# Nanobody design against a Burkholderiales DUF4936 protein

The target was a DUF4936 family protein from a Burkholderiales bacterium, possibly a single domain of it. The site spanned helices and loops, mixing hydrophobic and charged side chains.

Target sequence: MNAPSYFVWYRLAGDACEARSAVTAMMLDVAIDCGVVGRLMKRADDPSTWMEVYEAVDDPDAFEHALAEALARHGTADYADGGRHVERFVACGALDGE

Starting nanobody (VHH): QVQLQESGGGLVQAGDSLRLSCTTSGSTLERINMGWFRQAPGEEREFGASITSDGSTNYADSVKGRFTISRDNAKNTVYLQMNSLKAEDTAVYYCAARDPSPPGPSTDSTYWGQGTQVTVSS

Predicted starting complex, target first:
Amino acid sequence: MNAPSYFVWYRLAGDACEARSAVTAMMLDVAIDCGVVGRLMKRADDPSTWMEVYEAVDDPDAFEHALAEALARHGTADYADGGRHVERFVACGALDGE
Amino acid sequence: QVQLQESGGGLVQAGDSLRLSCTTSGSTLERINMGWFRQAPGEEREFGASITSDGSTNYADSVKGRFTISRDNAKNTVYLQMNSLKAEDTAVYYCAARDPSPPGPSTDSTYWGQGTQVTVSS
Repeated sequence: MNAPSYFVWYRLAGDACEARSAVTAMMLDVAIDCGVVGRLMKRADDPSTWMEVYEAVDDPDAFEHALAEALARHGTADYADGGRHVERFVACGALDGE
Repeated sequence: QVQLQESGGGLVQAGDSLRLSCTTSGSTLERINMGWFRQAPGEEREFGASITSDGSTNYADSVKGRFTISRDNAKNTVYLQMNSLKAEDTAVYYCAARDPSPPGPSTDSTYWGQGTQVTVSS
């Protein structure tokens, strides 16, 4: 079984304090509902670019549903100029070599 | 409306155990996901453990193996059993509840208790 990690990045739009509050509330809802703990980061050489990191998601369907509901509830998409960009990755060694 | 009351916090020595309780009122636990979070002074609130309405549990790496979350639906209570406590476990512990059937989009579906202090001295 292949547990993907999710990397969600965007350029920040609007007030950074309001955006941080919305993302934090969204991440707390997701953690309660499916146990996936997000980390919020910003690009070191462009602090207006943010990344949410959700590692090794055991149940992607449950996670994606929980994230979509939390996103809608907290209006977090309003803070992503040009939209949220989602990338899924799996560990190179986790697929083989067991 | 869901109301949450934490209890069981206190001052203990490193290596001790404590059990926190979170009692709900205004709704039954059978359809509610529950979690424990903690916040140390000057730090952000961090996830500790969660238990879904169907009984699935999740733990932060920092507490896995030492903490156990459980629920007693008949008592509308969720417990956090904390064993082998360390000084870095010192924090205010918050119970959180999510009602998966929230009213309209502008209404928060997550409810928080007021917190209970846990202090671990060496």

Every structure and binding outcome here was predicted, and nothing was measured. Numbering runs sequentially along each chain, not by an antibody scheme, and residues belong to the nanobody unless marked as the target's.

Initially, framework residues F37, F47 and W112 covered a patch formed by target L28, A31, I32, G35 and V37. In CDR3, R98 made salt bridges with target D29 and D33, while lying near the like-charged target R73. Each trial was compared with the baseline, the best design up to that point.

## Trial 1: positions 102 and 103

CDR3 received two changes, P to V at position 102 and P to T at position 103. P102 had rested against target R73, while P103 had no steady contact. The design ranked better and became the baseline. V102 only grazed target R73 and T103 stayed free, so contacts did not explain the gain. Removing the prolines may have relaxed the loop.

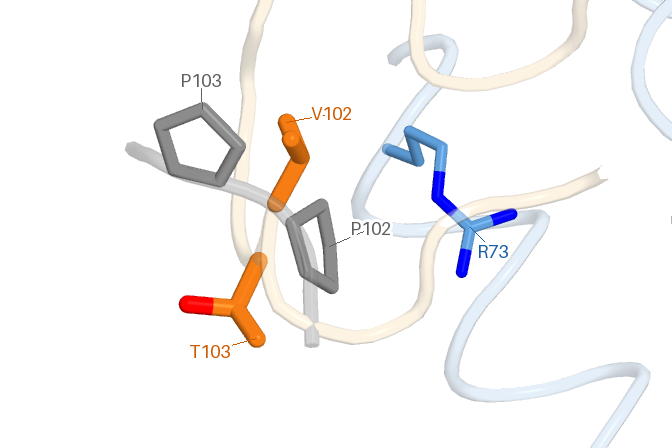
P to V at position 102 and P to T at position 103 near target R73, with old side chains gray, new ones orange and target residues blue. Throughout, dashed lines are the polar contacts of just the one model drawn; the discussion ignores those that don't recur across predictions.

## Trial 2: position 58

The change was N to Y at position 58 in CDR2, where asparagine had packed on target G35. Computed binding went up, and the change was kept. Y58 covered target C34 as well as G35, and the V102 backbone gained a hydrogen bond to target R73. A flat ring probably suited the exposed backbone around the glycine.

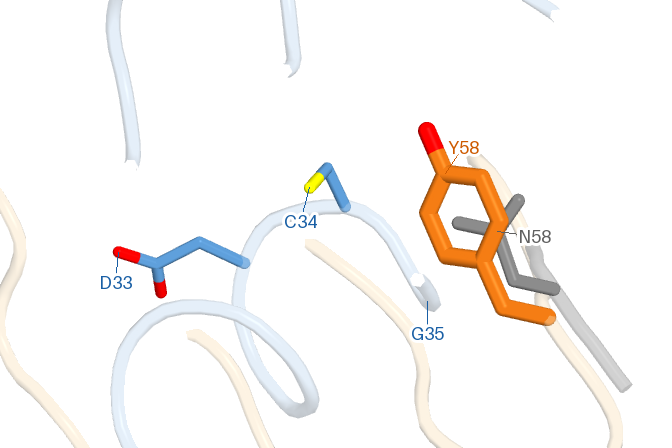
N to Y at position 58, beside target D33, C34 and G35.

## Trial 3: position 54

This trial made D to S at position 54, a CDR2 residue without a steady partner. The ranking held about level, and the baseline stayed. Serine made no lasting contact either, suggesting that this charge mattered little.

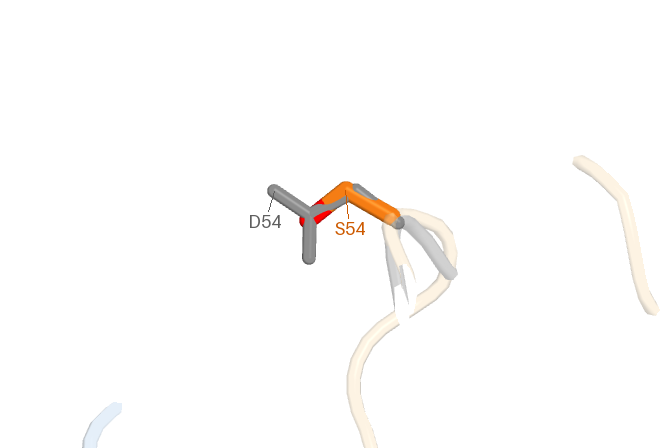
D to S at position 54, with no target residue close enough to draw.

## Trial 4: positions 33, 58 and 98

The changes were N to D at position 33, Y to H at position 58 and R to T at position 98. N33, in CDR1, had hydrogen-bonded to target D33, Y58 had covered target C34 and G35, and R98 had bridged target D29 and D33.

Computed binding fell sharply, and the variant was dropped. H58 kept the packing, and T98 touched target I32 and hydrogen-bonded to target D29, but the salt bridges vanished. The new aspartate also sat near target D33, so lost attraction and added repulsion probably combined.

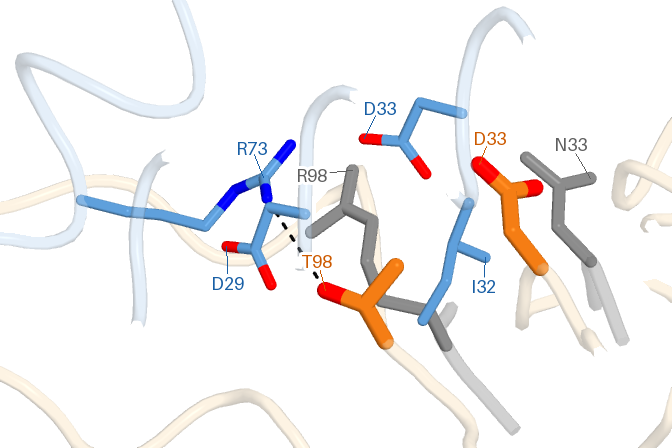
R to T at position 98 and N to D at position 33, with target D29, I32, D33 and R73.

## Trial 5: positions 33, 58 and 106

This trial combined N to R at position 33, Y to R at position 58 and S to P at position 106. N33 had bonded to target D33, Y58 had lain on target C34 and G35, and CDR3's S106 had shared a backbone hydrogen bond with target R73.

The design ranked far worse and was discarded. No reliable pose emerged. The arginines may have crowded the interface, or proline may have distorted the loop.

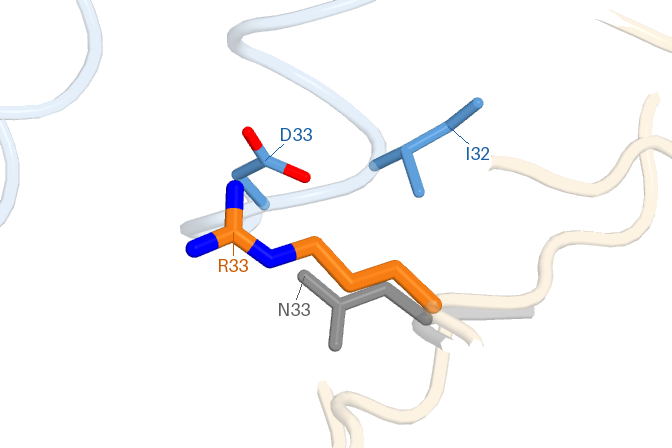
N to R at position 33, overlaid on the baseline pose near target I32 and D33.

## Trial 6: position 56

The change was S to T at position 56, where CDR2 made no steady contact. Computed binding was essentially unchanged, so serine stayed. Threonine's extra methyl group found no partner.

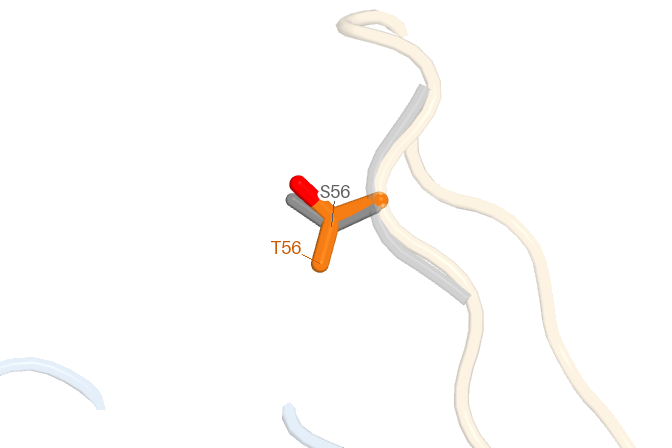
S to T at position 56, with no target residue in drawing range.

## Trial 7: position 106

S to I at position 106 replaced the serine whose backbone bonded to target R73. The variant ranked about the same and was not kept. I106 only brushed that arginine, suggesting the bond was dispensable.

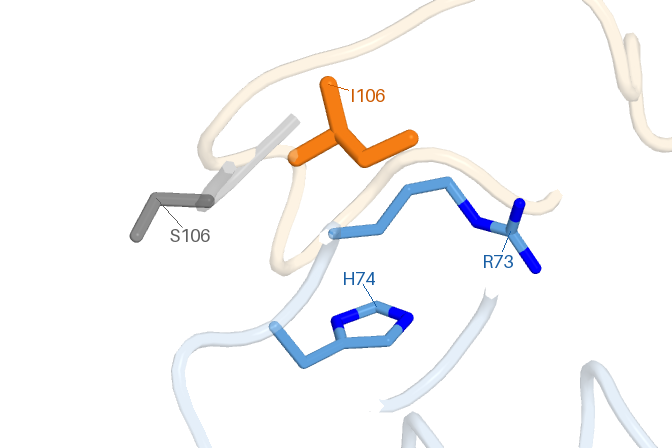
S to I at position 106, near target R73 and H74.

## Trial 8: positions 102 and 109

CDR3 took V to G at position 102 and S to Y at position 109. The V102 backbone had bonded to target R73, which S109 grazed. The pair was predicted to destabilize the complex greatly and was dropped. The pose was uncertain, and either a looser loop or an oversized ring could have been responsible.

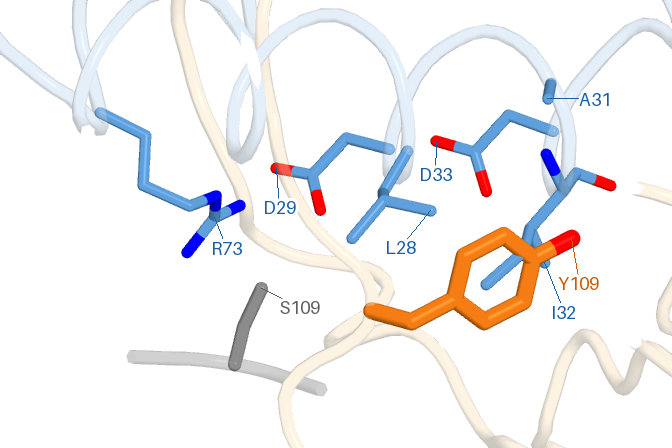
S to Y at position 109, overlaid on the baseline pose near target D29, I32 and R73.

## Trial 9: positions 33 and 58

The changes were N to D at position 33 and Y to E at position 58, replacing the partners of target D33 and of target C34 and G35. The result ranked far worse and was set aside.

The pose shifted: the new aspartate only skimmed target I32, E58 had no steady contact, and R98 lost its packing on target D33. Added negative charge probably suited this acidic region poorly.

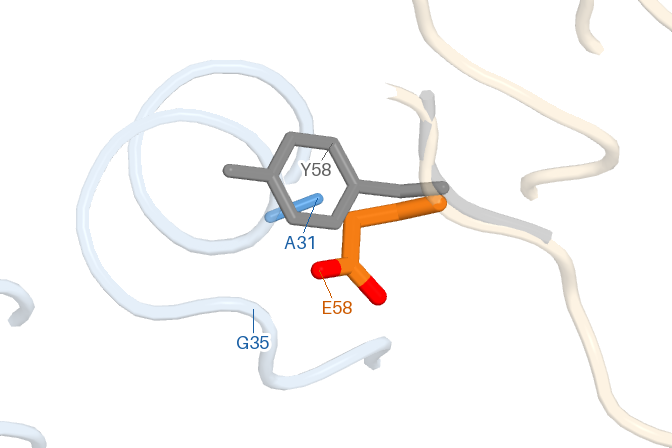
Y to E at position 58 near target A31 and G35, with the old binder overlaid on the new pose.

## Trial 10: positions 50 and 106

This trial paired S to T at position 50 with S to Y at position 106. S50, in CDR2, had packed on target I32 and bonded to its backbone, while S106 had bonded to target R73. Computed binding hardly moved, and the baseline stood.

T50 preserved serine's contacts. Y106 kept its backbone bond, reached target G75 and hydrogen-bonded to target D78, but R98 lost its salt bridge to target D29, perhaps offsetting those gains.

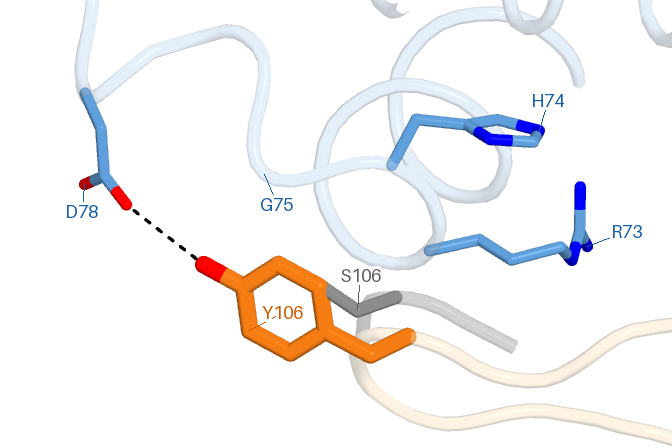
S to Y at position 106, with target R73, H74, G75 and D78.

## Trial 11: positions 100, 104 and 107

CDR3 received P to L at position 100, G to S at position 104 and T to V at position 107. All three old residues had lightly touched target R73, and G104 also target A72. The design ranked better and became the baseline.

Only S104 still grazed target R73. Elsewhere, T110 gained packing on target L28, and framework E44 lost its salt bridge to target R20. The benefit may have come indirectly, through loop shape.

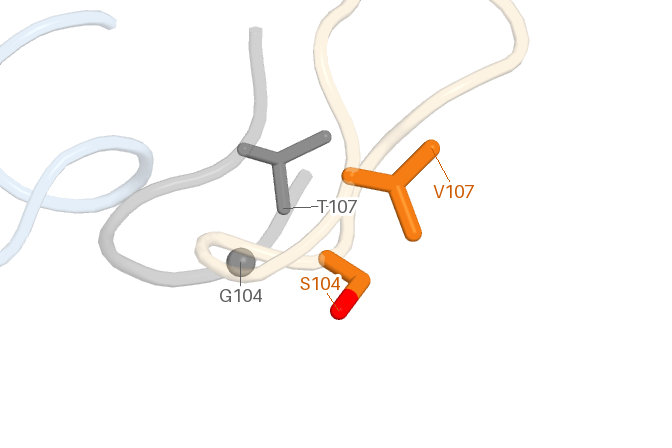
G to S at position 104 and T to V at position 107, with the old binder overlaid on the new pose and no target residue in range.

## Trial 12: positions 34 and 110

The changes were M to I at position 34 in CDR1 and T to V at position 110 in CDR3. M34 had grazed target I32, and T110 had packed on target L28. Together they were predicted to stabilize the complex, and both were kept.

I34 remained marginal, while V110 touched both target L28 and I32. Trading a hydroxyl for a methyl plausibly suited this hydrophobic patch, though neither change was tested alone.

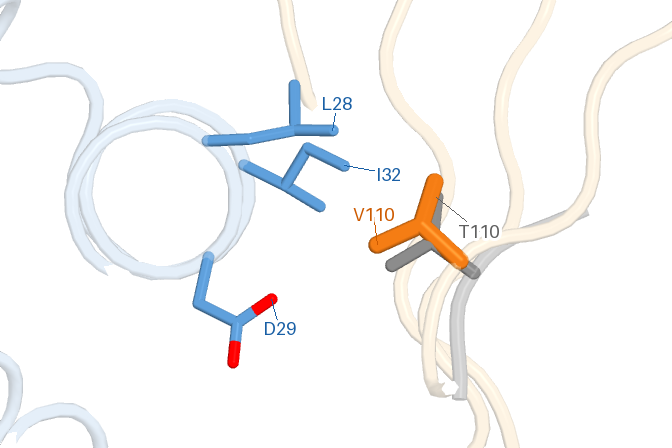
T to V at position 110, beside target L28, D29 and I32.

## Trial 13: positions 28, 30 and 31

CDR1 took T to P at position 28, E to S at position 30 and R to L at position 31, all sites without steady contacts. The ranking was about the same, so none was adopted. The replacements also stayed clear of the target.

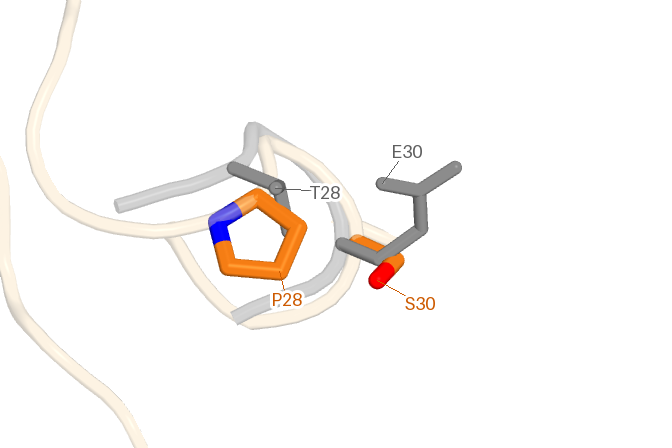
T to P at position 28 and E to S at position 30, with no target residue near enough to show.

## Trial 14: positions 56 and 101

S to T at position 56 was combined with S to R at position 101 in CDR3. Neither serine had a lasting partner. Computed binding stayed level and the baseline remained. Even the long arginine found no steady contact.

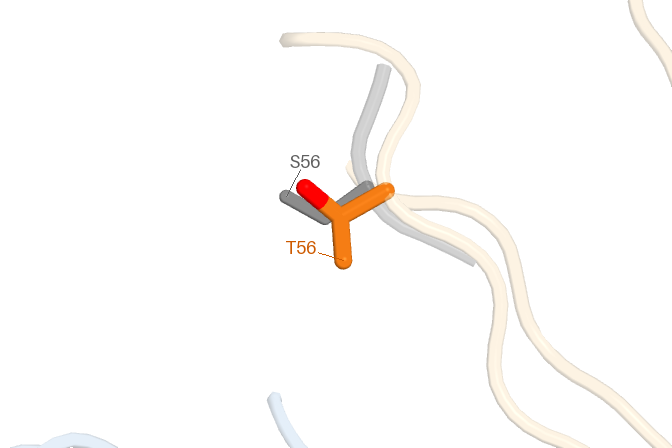
S to T at position 56, with no target residue close enough to draw.

## Trial 15: positions 50, 58 and 103

The changes were S to T at position 50, Y to W at position 58 and T to V at position 103. S50 had held target I32, Y58 by now covered target D33 through G35, and T103 brushed target R73. The variant ranked level and was not kept.

T50 and V103 reproduced the old contacts. W58 kept target C34 and G35 but traded target D33 for target D59 and A62, apparently an even exchange.

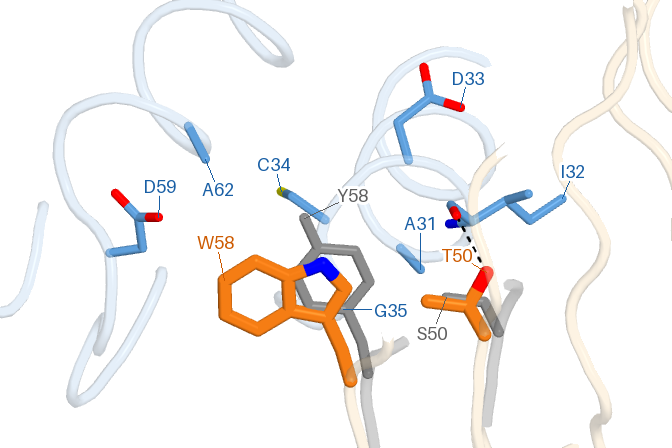
Y to W at position 58 and S to T at position 50, with target I32, C34, G35, D59 and A62.

## Trial 16: positions 52, 98 and 109

This trial made T to H at position 52, R to L at position 98 and S to E at position 109. CDR2's T52 had grazed target D33, R98 had formed a salt bridge with it, and S109 had come to hydrogen-bond with target D29.

Computed binding dropped steeply, and the variant was discarded. No pose was dependable, but removing a positive charge and adding a negative one beside these aspartates was a likely cause.

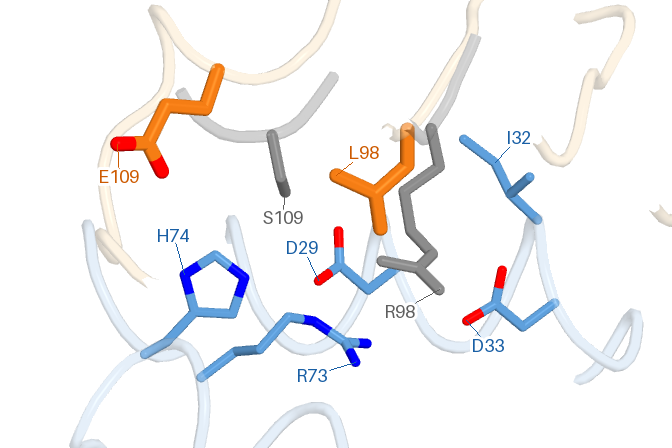
R to L at position 98 and S to E at position 109, overlaid on the baseline pose near target D29, D33 and R73.

## Trial 17: positions 58 and 104

The changes were Y to N at position 58 and S to H at position 104. Y58 had spanned target D33 through G35, and S104 had skimmed target R73. The design ranked worse and was dropped. N58 retained target C34 and G35 but lost target D33, and H104 had no steady contact. Given trial 2, losing the ring probably contributed.

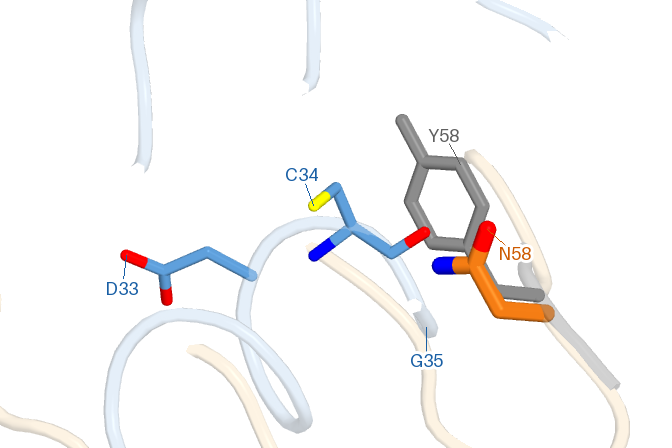
Y to N at position 58, beside target D33, C34 and G35.

## Trial 18: positions 35 and 58

G to D at position 35 in CDR1 accompanied Y to F at position 58. The glycine had lightly touched target I32, and Y58 had covered target D33 through G35. The pair was predicted to destabilize the complex severely and was not kept.

No trustworthy pose resulted. Since phenylalanine preserved the ring, the likelier cause was forcing a charge in beside hydrophobic target I32.

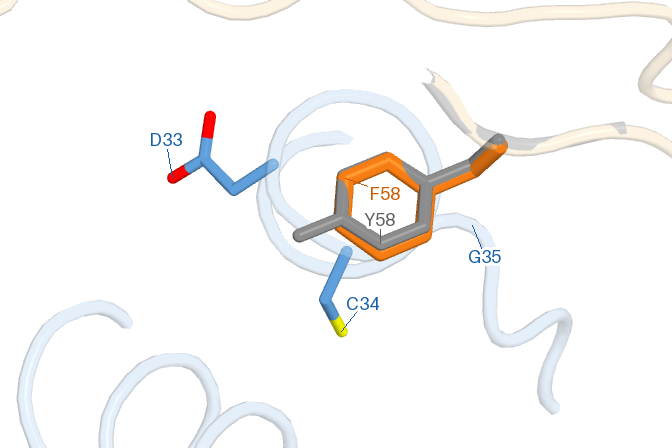
Y to F at position 58, overlaid on the baseline pose near target D33, C34 and G35.

## Trial 19: positions 50, 106 and 109

The changes were S to R at position 50, S to T at position 106 and S to R at position 109. S50 had bonded to the backbone of target I32, S109 had bonded to target D29, and S106 no longer had a steady contact.

The design ranked far worse and was discarded. Its placement could not be predicted with confidence. Position 106 had tolerated larger residues, so crowding by one or both arginines seemed more likely.

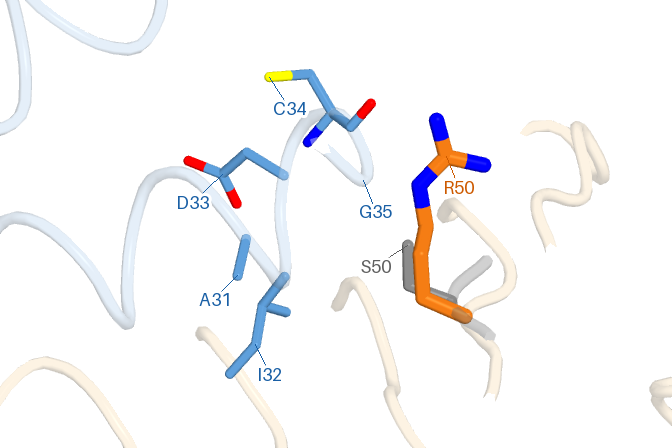
S to R at position 50, with target A31 through G35.

## What this target wants from a binder

The best design came from trial 12 and carried the changes of trials 1, 2, 11 and 12. It ranked far better than the start, with a confidently predicted interface.

Final sequence: QVQLQESGGGLVQAGDSLRLSCTTSGSTLERINIGWFRQAPGEEREFGASITSDGSTYYADSVKGRFTISRDNAKNTVYLQMNSLKAEDTAVYYCAARDLSVTSPSVDSVYWGQGTQVTVSS

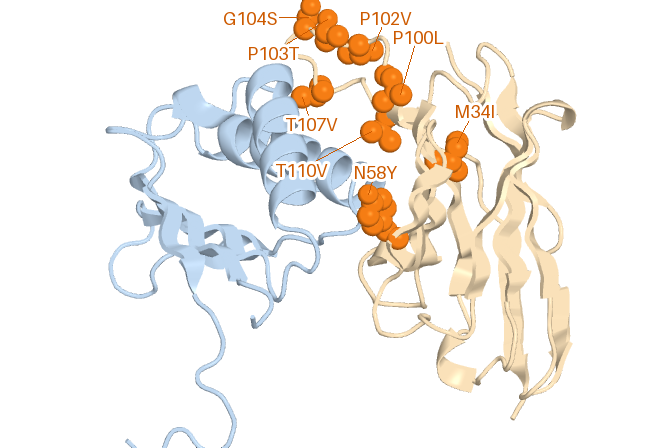
The final complex, with the target pale blue, the binder pale orange and side chains that differ from the start as orange spheres.

The predictions favored hydrophobic cover for the patch around target L28 and I32, supplied by V110 and the unvaried F37, F47 and W112. They also favored an aromatic ring at position 58 over target C34 and G35, with tyrosine the best-supported choice.

Around this core, the preferred side chains were polar: N33 and positively charged R98 for target D33, S109 for target D29, and serine or threonine at position 50 for the backbone of target I32. P105 rested on target H74, while positions 54, 56 and 106 were tolerant.

The predictions disfavored designs that lost R98, placed acids at positions 33, 35, 58 or 109, or put bulky residues at 50 or 109. Arginines at 33 and 58 also fared badly, despite the nearby target aspartates. These warnings all came from combined changes, so each individual penalty remained an inference.